The binder covers a patch of the target where a strand edge meets a helix. The strands supply Ile15, Ser17 and Glu23, with Lys18 and Leu25 in the loops beside them. The helical side supplies Ser34, Asn38, Tyr39, Asp41, Ala42 and Leu45. The patch is therefore mixed: greasy in the middle, with acidic and polar groups around it and one lysine at the edge.

The target is a DUF6911 family protein from Xanthomonas, and the sequence shown may be one domain of it. The binder is a nanobody, a single antibody domain that usually binds through three loops, CDR1, CDR2 and CDR3. Residues are numbered sequentially along each chain as shown. Both the complexes and the verdicts on binding were computed from models; nothing here was measured in a laboratory.

Target sequence: MSIIEEKMIKLGGYILSKDGEREQLTVLPNPSLSDVENYIDALSLSSGALSAWIDPKPEIGPYDLRLHAECGRFIIMLCKYMEDGDHEVDDILNTEAEKRTTEILGKPYYESSVTRNIDLIKMCFSDFLKKGNISPENLVTDW

Starting binder sequence: QVQLQESGGGLVQPGGSLRLSCAASGTNFNSNLNGWYRQAPGKERELVASIFSSNITGYAESVEGRFTISRDNVKNTLYLQMNSLKPEDTAMYYCRDMTSGSWGQGTQVTVSS

Folding the sequences together gives this model.
Amino acid sequence: MSIIEEKMIKLGGYILSKDGEREQLTVLPNPSLSDVENYIDALSLSSGALSAWIDPKPEIGPYDLRLHAECGRFIIMLCKYMEDGDHEVDDILNTEAEKRTTEILGKPYYESSVTRNIDLIKMCFSDFLKKGNISPENLVTDW
Amino acid sequence: QVQLQESGGGLVQPGGSLRLSCAASGTNFNSNLNGWYRQAPGKERELVASIFSSNITGYAESVEGRFTISRDNVKNTLYLQMNSLKPEDTAMYYCRDMTSGSWGQGTQVTVSS
Repeated sequence: MSIIEEKMIKLGGYILSKDGEREQLTVLPNPSLSDVENYIDALSLSSGALSAWIDPKPEIGPYDLRLHAECGRFIIMLCKYMEDGDHEVDDILNTEAEKRTTEILGKPYYESSVTRNIDLIKMCFSDFLKKGNISPENLVTDW
Repeated sequence: QVQLQESGGGLVQPGGSLRLSCAASGTNFNSNLNGWYRQAPGKERELVASIFSSNITGYAESVEGRFTISRDNVKNTLYLQMNSLKPEDTAMYYCRDMTSGSWGQGTQVTVSS
């Protein structure tokens, strides 16, 4: 009997109460598109984070799609391992048209990278579930 | 098999109140993410209120301060208390067990003078 290494995508994250308390979202192995849309819908009404990650993590390439949400504002990032063992975080919605920053969950991001477009966020997660990656024309490298 | 049944809709005058209920079988609301969606004619279904297993809640801006989502874990029932109703709240309201993705069949709310 051969041992078959199986990679899967898992979905999880947390929500924040108005008091700053955190509730962990149930980790869903092999999530459906509906699972993703449900969590994104819930985050659109709250604050928190959502991650889709590859398990086990690859040695090279994309491993995690991360969403931060605050009061209907979203930022989405693609995390990748590089060949040298370092990692890169790409702010995939950055148009580079604006250098001003805003805070999401206490951290600064470029305003051009922040969106309220929930359908765009759902599409990014759908692509990641299908491909383990995001379309290159939407990728931007964080400095 | 998860089954959800909404009730409590009806016709109400502007400024009135309604309480929607959603009874569940085949799932436990107390361990799940749950929500109320609504769909007005010609519009897409939208999430208006959510409640997490810890009772952290979220509301759409259009209903915040007027609607209250709650859960009775003994009866396994999700509620939506709707106060200060407006004509724009007219819609079919659906409960959803967002963990399983199951939908109820909906209950109509009509706010009209």

In the starting model, CDR2 did much of the work. The binder's Phe52 sat on the target's Ile15, Glu23, Leu25 and Ala42, while Ser53 and Ser54 hydrogen-bonded to Glu23. In CDR3, Arg96 hydrogen-bonded to the target's Ser34 and Asn38, and Met98 lay against Asn38. Framework residue Glu64 formed a salt bridge with the target's Lys18. Each variant below was built on the current lead, meaning the best design up to that point.

## Threonine 99 to asparagine

This swap was in CDR3 of the binder, where Thr99 sat at the margin of the interface, only lightly touching the target's Asp35. The variant ranked level with the starting design, which remained the current lead. Asn99 made the same light contact with Asp35. One polar side chain had replaced another at the edge, which probably explains why so little changed.

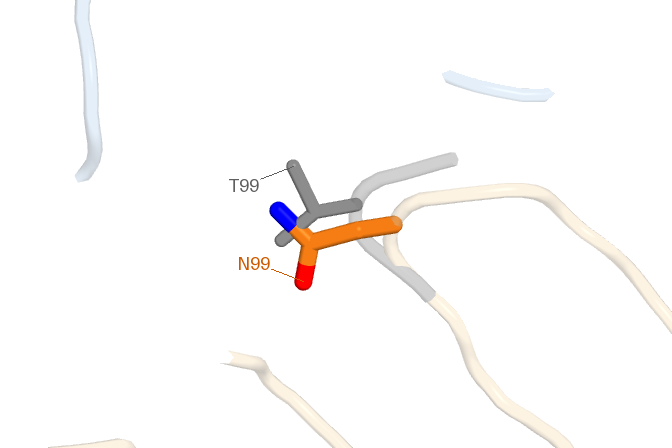
Threonine 99 to asparagine, with the old side chain in gray and the new one in orange; no target residue, which would be blue, is close enough to be drawn. Each close-up shows one of several predicted models, with close polar atoms joined by dashes; the text follows the consensus of the predictions, so the two can differ.

## Asparagine 34 to alanine, with arginine 96 to isoleucine

Asn34, in the binder's CDR1, had no lasting contact with the target. Arg96, in CDR3, hydrogen-bonded to the target's Ser34 and Asn38. With both swaps in place, the variant was predicted to bind more tightly, and it became the current lead. This happened even though the arginine's hydrogen bonds were gone and Ile96 only grazed Asn38. Elsewhere, the binder's Tyr37 gained a hydrogen bond to Asn38, and Thr99 now packed against the target's Thr26. Losing a charged side chain that is costly to bury may have helped, but the two swaps were not tested apart.

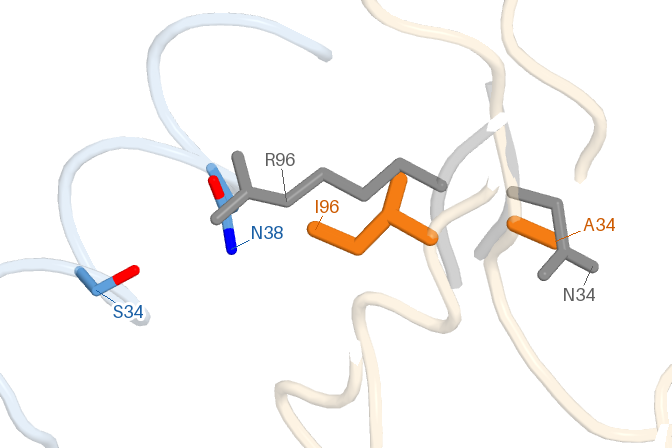
Arginine 96 to isoleucine and asparagine 34 to alanine, near the target's Ser34 and Asn38.

## Serine 54 to leucine, with isoleucine 96 to phenylalanine

In CDR2, the binder's Ser54 hydrogen-bonded to the target's Glu23 through both its backbone and its side chain. Ile96 in CDR3 lay lightly against Asn38. Predicted affinity was essentially unchanged, so the current lead stayed in place. Leu54 kept the backbone hydrogen bond but could not replace the one from the serine side chain. Phe96 packed more fully on Asn38. The loss and the gain may have offset each other, though the pair cannot be separated.

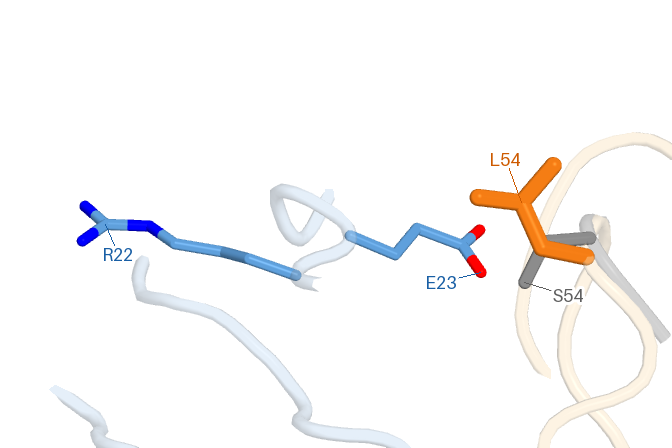
Serine 54 to leucine, beside the target's Arg22 and Glu23.

## Isoleucine 56 to asparagine, tyrosine 59 to phenylalanine, isoleucine 96 to valine and glycine 101 to phenylalanine

Ile56 in the binder's CDR2 packed on the target's Ser17. The other three residues were peripheral: Tyr59 lay near Leu45, Ile96 near Asn38 and Gly101 near Asp35. The variant ranked far lower than the current lead, which was kept. The model no longer placed the binder reliably on the target, so there are no new contacts to interpret. Nor can the drop be pinned on any one of the four swaps.

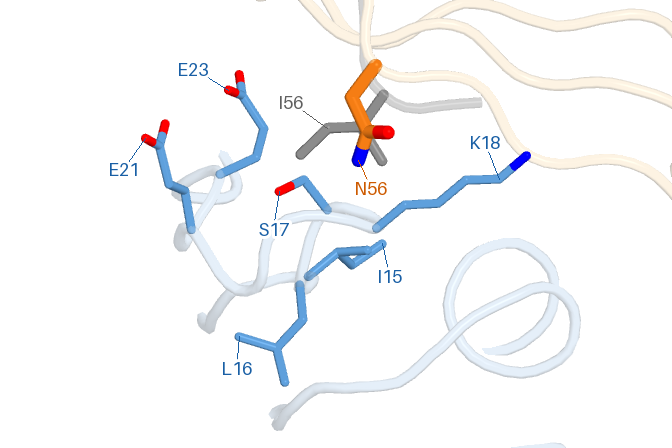
Isoleucine 56 to asparagine, among the target's Ile15, Leu16, Ser17, Lys18, Glu21 and Glu23.

## Serine 54 to tyrosine, isoleucine 56 to histidine, tyrosine 59 to leucine and glycine 101 to serine

Three of these swaps were in CDR2. Ser54 hydrogen-bonded to the target's Glu23, Ile56 packed on Ser17, and Tyr59 lay close to Leu45. The fourth was in CDR3, where Gly101 sat near Asp35. Taken together, they left predicted affinity about where it was, and the current lead did not change. Tyr54 lost its hold on Glu23, whereas His56 packed on Ile15 and Ser17, and Ser101 hydrogen-bonded to Asp35 and Asn38. The new polar contacts in CDR3 may have made up for the loss at Glu23.

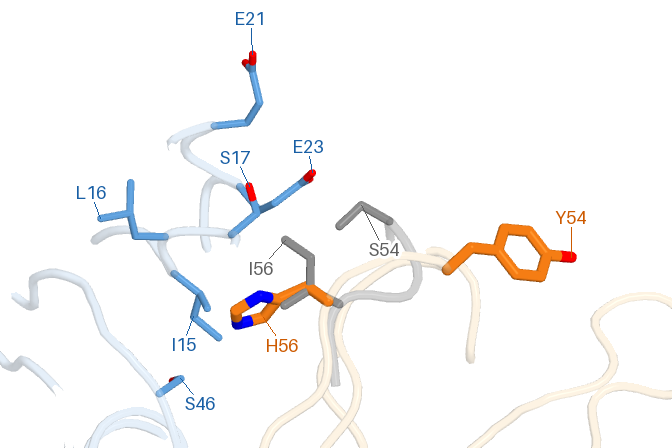
Isoleucine 56 to histidine and serine 54 to tyrosine, with the target's Ile15, Leu16, Ser17, Glu21, Glu23 and Ser46.

## Tyrosine 59 to phenylalanine, with methionine 98 to serine

Tyr59 sat beside the target's Leu45 at the edge of the binder's CDR2. Met98, in CDR3, packed its long, greasy side chain on Asn38. This variant was predicted to bind more weakly, and the current lead was retained. Phe59 touched Leu45 as lightly as the tyrosine had, but Ser98 made no lasting contact. Tyr37 also lost its hydrogen bond to Asn38, and Thr99 its packing on Thr26. Serine is probably too short to fill methionine's place, although the paired swaps leave that unproven.

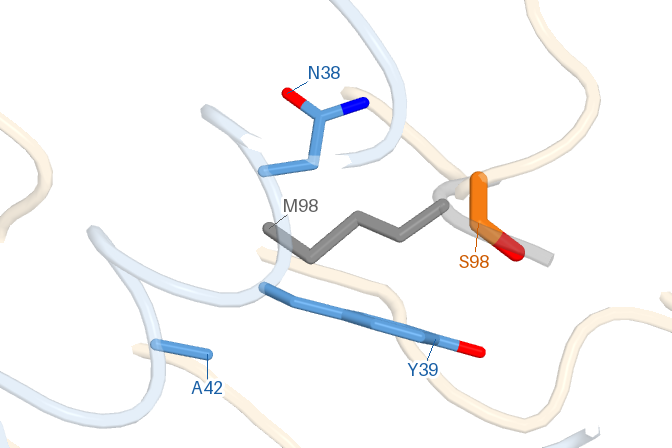
Methionine 98 to serine, facing the target's Asn38, Tyr39 and Ala42.

## Serine 54 to lysine, isoleucine 56 to phenylalanine, tyrosine 59 to leucine and glycine 101 to tyrosine

The binder's Ser54 was again the residue bound to the target's Glu23, and Ile56 the one resting on Ser17. Tyr59 and Gly101 made only slight contact, with Leu45 and Asp35 respectively. Predicted affinity decreased sharply, leaving the current lead as it was. A lysine near Glu23 might look attractive on charge alone, but the model gave no dependable placement in which to see such a pairing. The contacts therefore offer no explanation, and the blame cannot be divided among the swaps.

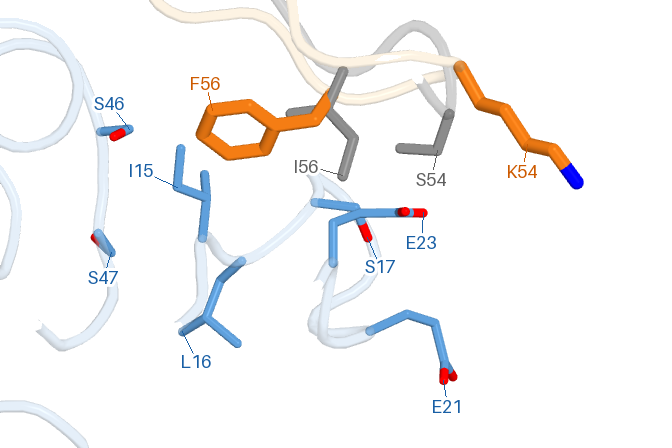
Isoleucine 56 to phenylalanine and serine 54 to lysine, with the target's Ile15, Leu16, Ser17, Glu21, Glu23, Ser46 and Ser47.

## Phenylalanine 52 to valine

Phe52 lay in the middle of the binder's CDR2, packed on the target's Ile15, Glu23 and Leu25. Swapped alone for valine, it gave a variant that ranked higher and became the current lead. Val52 still packed on Ile15 and Glu23 but gave up Leu25. Around it, the binder's Leu33 gained contact with Ala42, Ile56 with Leu16, and Met98 with Tyr39. A smaller greasy side chain probably let these neighbors sit closer to the target.

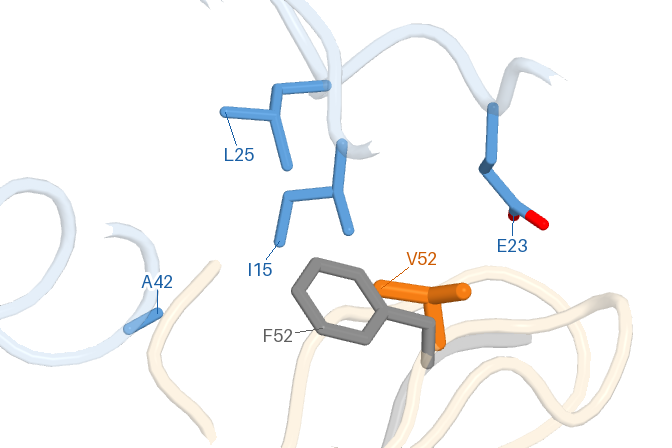
Phenylalanine 52 to valine, against the target's Ile15, Glu23, Leu25 and Ala42.

## Serine 53 to glutamate, with glycine 58 to asparagine

Both positions are in the binder's CDR2. Ser53 hydrogen-bonded to the target's Glu23, and Gly58 passed close to Leu45. The variant was predicted to bind much more weakly, so the current lead carried forward. Glu53 placed a negative charge near the negative Glu23, where repulsion is likely. Asn58 packed on Leu45 and Ser46, yet this added contact brought no overall benefit. How much each swap cost is unclear from this variant.

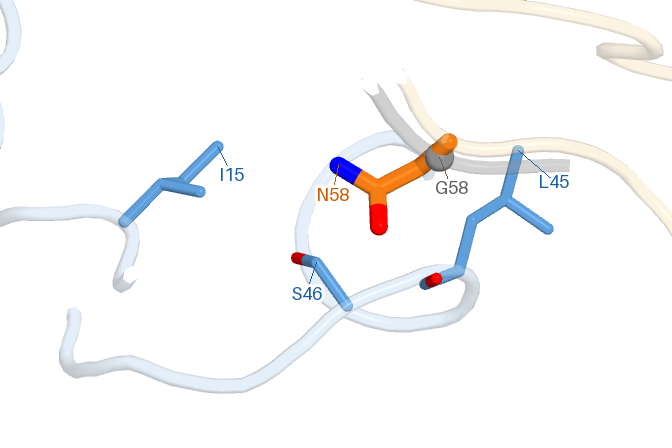
Glycine 58 to asparagine, near the target's Ile15, Leu45 and Ser46.

## Glycine 58 to valine

Here Gly58 was swapped alone. Having no side chain, it let the binder's CDR2 run close to the target's Leu45. Predicted affinity fell by a large margin, and the current lead was unchanged. Val58 reached Ala42, Leu45 and Ser46, but only lightly. Meanwhile, Ile56 lost Leu16, Met98 lost Tyr39 and Thr99 lost Thr26. The likeliest reading is that there was little room for a side chain here, and that adding one disturbed the contacts around it.

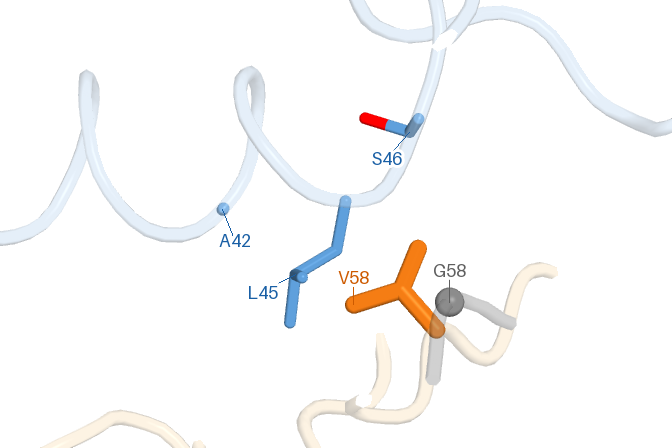
Glycine 58 to valine, beside the target's Ala42, Leu45 and Ser46.

## Glycine 58 to threonine

The same glycine, lying near the target's Leu45, was swapped for a residue close to valine in size but carrying a hydroxyl group. This variant also ranked far below the current lead, which was kept. Thr58 packed on Leu45 and Ser46, and no other contact was recorded as lost. The contact picture alone does not account for so large a drop, though a cost for placing any side chain here would fit.

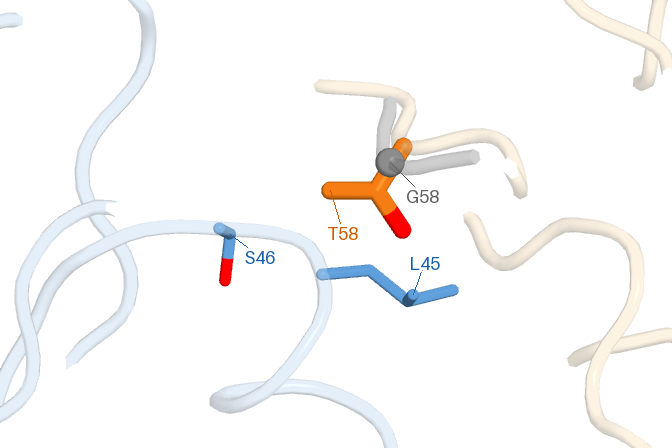
Glycine 58 to threonine, against the target's Leu45 and Ser46.

## Isoleucine 56 to glycine, with tyrosine 59 to glutamate

By this stage the binder's Ile56 was packed on the target's Leu16 and Ser17, while Tyr59 still sat lightly against Leu45. The variant and the current lead came out about even, so the lead stayed. Gly56 kept only a faint touch on Ser17, and Glu59 stayed near Leu45. In partial exchange, the binder's Ser53 packed on Glu23, and the backbone of Asn55 hydrogen-bonded to the backbone of Lys18. These gains may have covered the lost greasy contact.

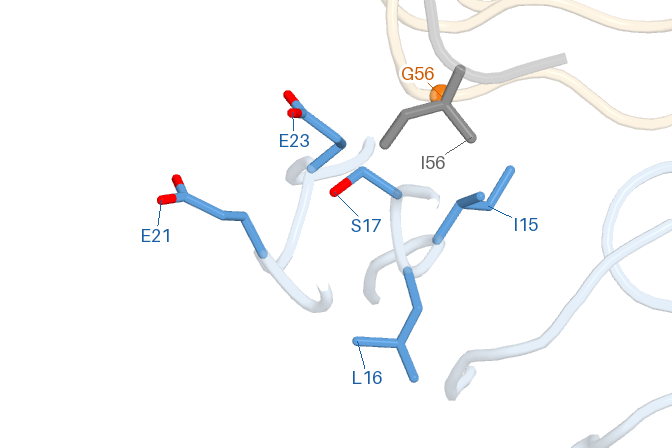
Isoleucine 56 to glycine, near the target's Ile15, Leu16, Ser17, Glu21 and Glu23.

## Serine 50 to aspartate, serine 53 to histidine, isoleucine 56 to tyrosine and tyrosine 59 to serine

All four swaps were in the binder's CDR2. Ser50 lay near the target's Ala42 and Leu45, Ser53 hydrogen-bonded to Glu23, Ile56 packed on Leu16 and Ser17, and Tyr59 sat close to Leu45. The variant was predicted to bind far more weakly, and the current lead stood. Its position on the target could not be modelled with confidence, so no contact can be trusted. Aspartate 50 would bring a charge to a largely greasy area, a possible handicap that this combination does not isolate.

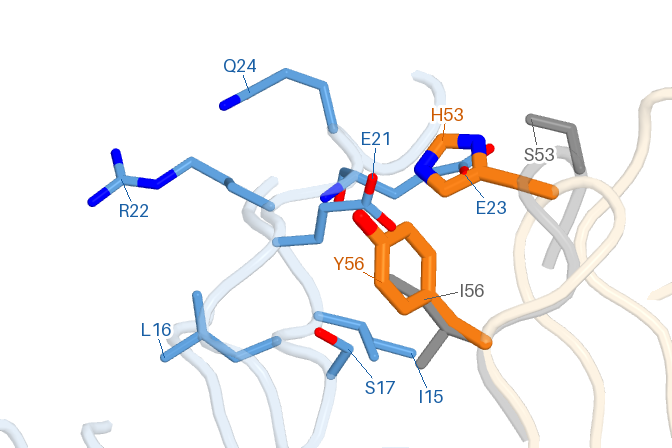
Isoleucine 56 to tyrosine and serine 53 to histidine, laid onto the earlier design's pose, with the target's Ile15, Leu16, Ser17, Glu21, Arg22, Glu23 and Gln24.

## Serine 53 to threonine

The binder's Ser53 held the target's Glu23 by a hydrogen bond. Replacing it with threonine, which keeps the hydroxyl and adds a methyl group, made no clear difference to predicted affinity. The current lead remained. Thr53 packed on Glu23 instead of hydrogen-bonding to it, and Ile56 lost its contact with Leu16. The close similarity of the two side chains probably explains the small effect.

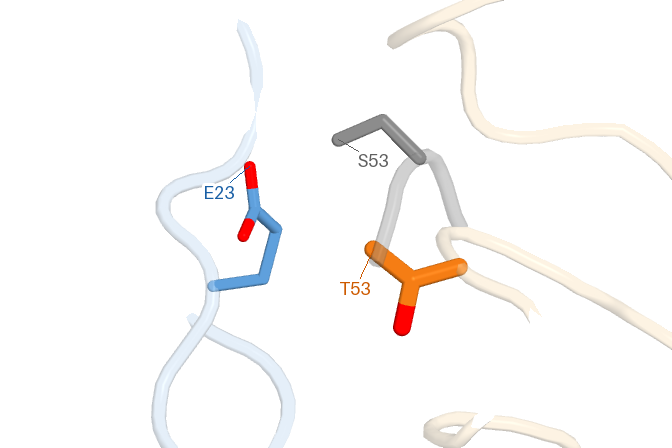
Serine 53 to threonine, facing the target's Glu23.

## Glycine 58 to arginine

This swap put a long, positively charged side chain in place of the glycine beside the target's Leu45. The variant ranked far lower, and the current lead was not replaced. Arg58 made plenty of contact: its side chain hydrogen-bonded to the backbone of Leu16 and packed on Ser17, Leu45 and Ser46. However, Ile56 lost Leu16 and Met98 lost Tyr39. The new contacts were probably outweighed by the cost of fitting a side chain into this spot.

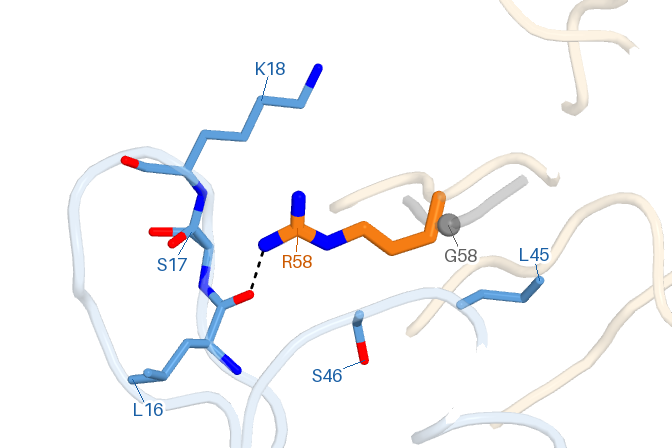
Glycine 58 to arginine, among the target's Leu16, Ser17, Lys18, Leu45 and Ser46.

## Serine 54 to threonine

Ser54, next to Ser53 in the binder's CDR2, hydrogen-bonded to the target's Glu23. With threonine there, predicted affinity held steady, and so did the current lead. Thr54 had no lasting contact with the target. Ile56 lost Leu16 and Met98 lost Tyr39, while the binder's Asn32 gained a hydrogen bond to Thr26. That gain may have offset some of the losses.

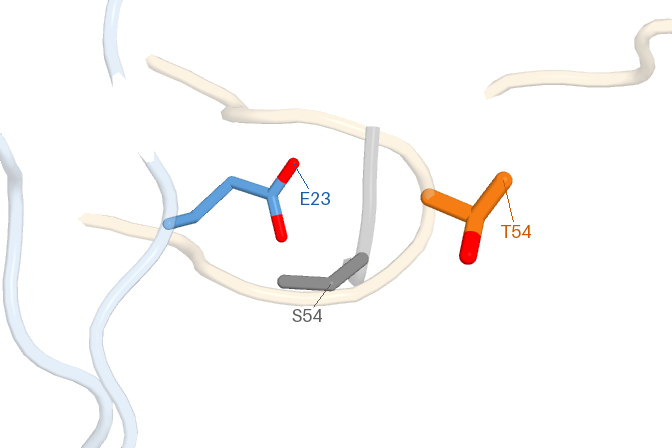
Serine 54 to threonine, near the target's Glu23.

## Valine 52 to tyrosine, with threonine 99 to methionine

Val52, central in the binder's CDR2, packed on the target's Ile15 and Glu23. Thr99, in CDR3, packed on Thr26. Together the swaps gave a variant predicted to bind much more weakly, and the current lead was kept. Tyr52 packed on Ile15, Glu23, Gln24 and Leu25, and its side chain hydrogen-bonded to the backbone of Gln24 and Thr26. Met99 touched Thr26 and Tyr39. Yet Tyr37 lost its hydrogen bond to Asn38, Leu47 lost Ala42, and Met98 lost Tyr39. The added bulk may have pushed these neighbors out of place, though which swap did more is unknown.

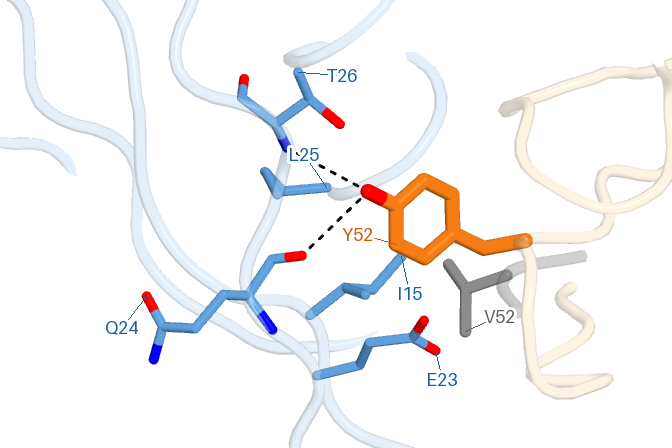
Valine 52 to tyrosine, with the target's Ile15, Glu23, Gln24, Leu25 and Thr26.

## Asparagine 28 to serine, asparagine 32 to glutamine, serine 50 to phenylalanine and glycine 101 to asparagine

Asn28 and Asn32, in the binder's CDR1, had no lasting contact with the target. Ser50, in CDR2, sat near Ala42 and Leu45, and Gly101, in CDR3, lay close to Asp35. This variant ranked higher and became the current lead. The side chain of Gln32 hydrogen-bonded to Glu23 and Thr26 and to the backbone of Gln24 and Thr26, while also packing on Leu25. Phe50 covered Ile15, Ala42, Leu45 and Ser46, and Asn101 hydrogen-bonded to Asn38. Ser28 still touched nothing. The gain probably reflects better-matched polar and greasy contacts, but the swaps were not tested separately.

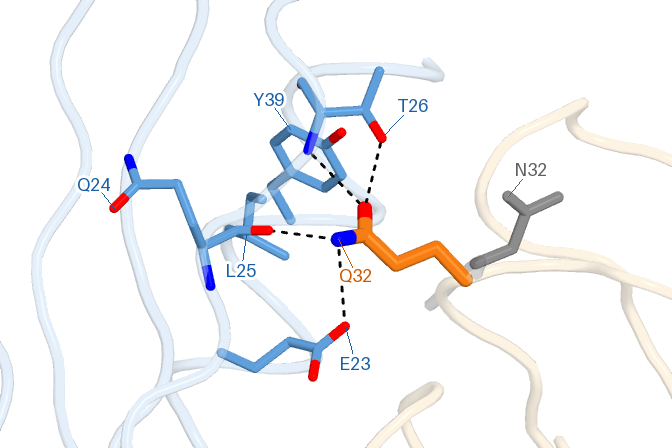
Asparagine 32 to glutamine, near the target's Glu23, Gln24, Leu25, Thr26 and Tyr39.

## The overall best

That last variant was the best of the series, and it ranked far higher than the starting design. Its modelled interface was confident. It combined alanine 34, isoleucine 96 and valine 52 from the earlier leads with serine 28, glutamine 32, phenylalanine 50 and asparagine 101.

Final binder sequence: QVQLQESGGGLVQPGGSLRLSCAASGTSFNSQLAGWYRQAPGKERELVAFIVSSNITGYAESVEGRFTISRDNVKNTLYLQMNSLKPEDTAMYYCIDMTSNSWGQGTQVTVSS

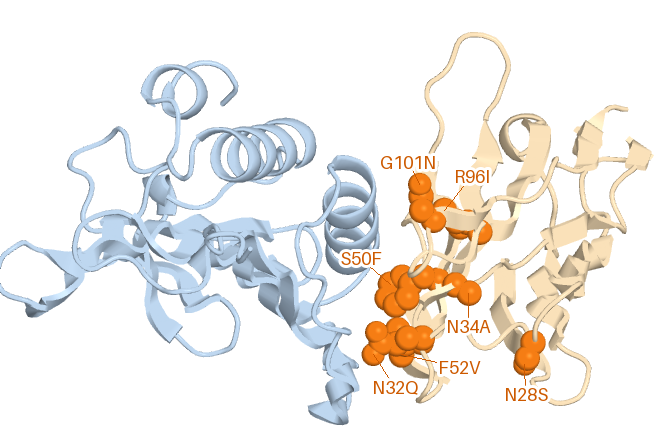
The whole final complex, with the target in pale blue, the binder in pale orange, and the side chains that differ from the start shown as orange spheres.

## What this target wants from a binder

The clearest lesson concerns binder position 58, where the predictions favored glycine. Valine, threonine and arginine each caused a large drop on their own, and asparagine did no better alongside glutamate 53. Contacts gained by a side chain there did not pay for themselves.

At position 52, facing the target's Ile15 and Glu23, a compact greasy residue was favored. Valine beat phenylalanine in a direct comparison. Tyrosine fared badly, though only in company with methionine 99. Nearby, phenylalanine 50 covered Ile15, Ala42 and Leu45 in the best design, so a broad greasy side chain looks promising there. Aspartate 50 appeared only in a variant that lost its placement.

Around the target's Glu23, small hydroxyl residues suited positions 53 and 54, with serine and threonine about equal. Another negative charge at 53 is best avoided, although glutamate was tried only together with asparagine 58. Glutamine 32 offered a further polar hold on this region, again as part of a group.

In CDR3, methionine 98 seems worth keeping for its packing on Asn38, since the variant with serine there did worse, with the tyrosine 59 swap as a possible contributor. At 101, serine and asparagine both hydrogen-bonded to Asn38, while phenylalanine and tyrosine appeared only in variants that lost their placement. Isoleucine served well at 96, but its benefit was never separated from that of alanine 34.

Position 56 is less settled. Isoleucine packed on the strands in the best design, yet histidine and glycine were tolerated within combinations. Leu33, Tyr37, Leu47 and Glu64 were never swapped; their contacts, including the salt bridge from Glu64 to the target's Lys18, are sensible to preserve but untested. Overall, the predictions favored compact greasy packing at the center, small polar groups facing Glu23 and Asn38, and no added side chain at glycine 58. More contact did not by itself mean better predicted binding.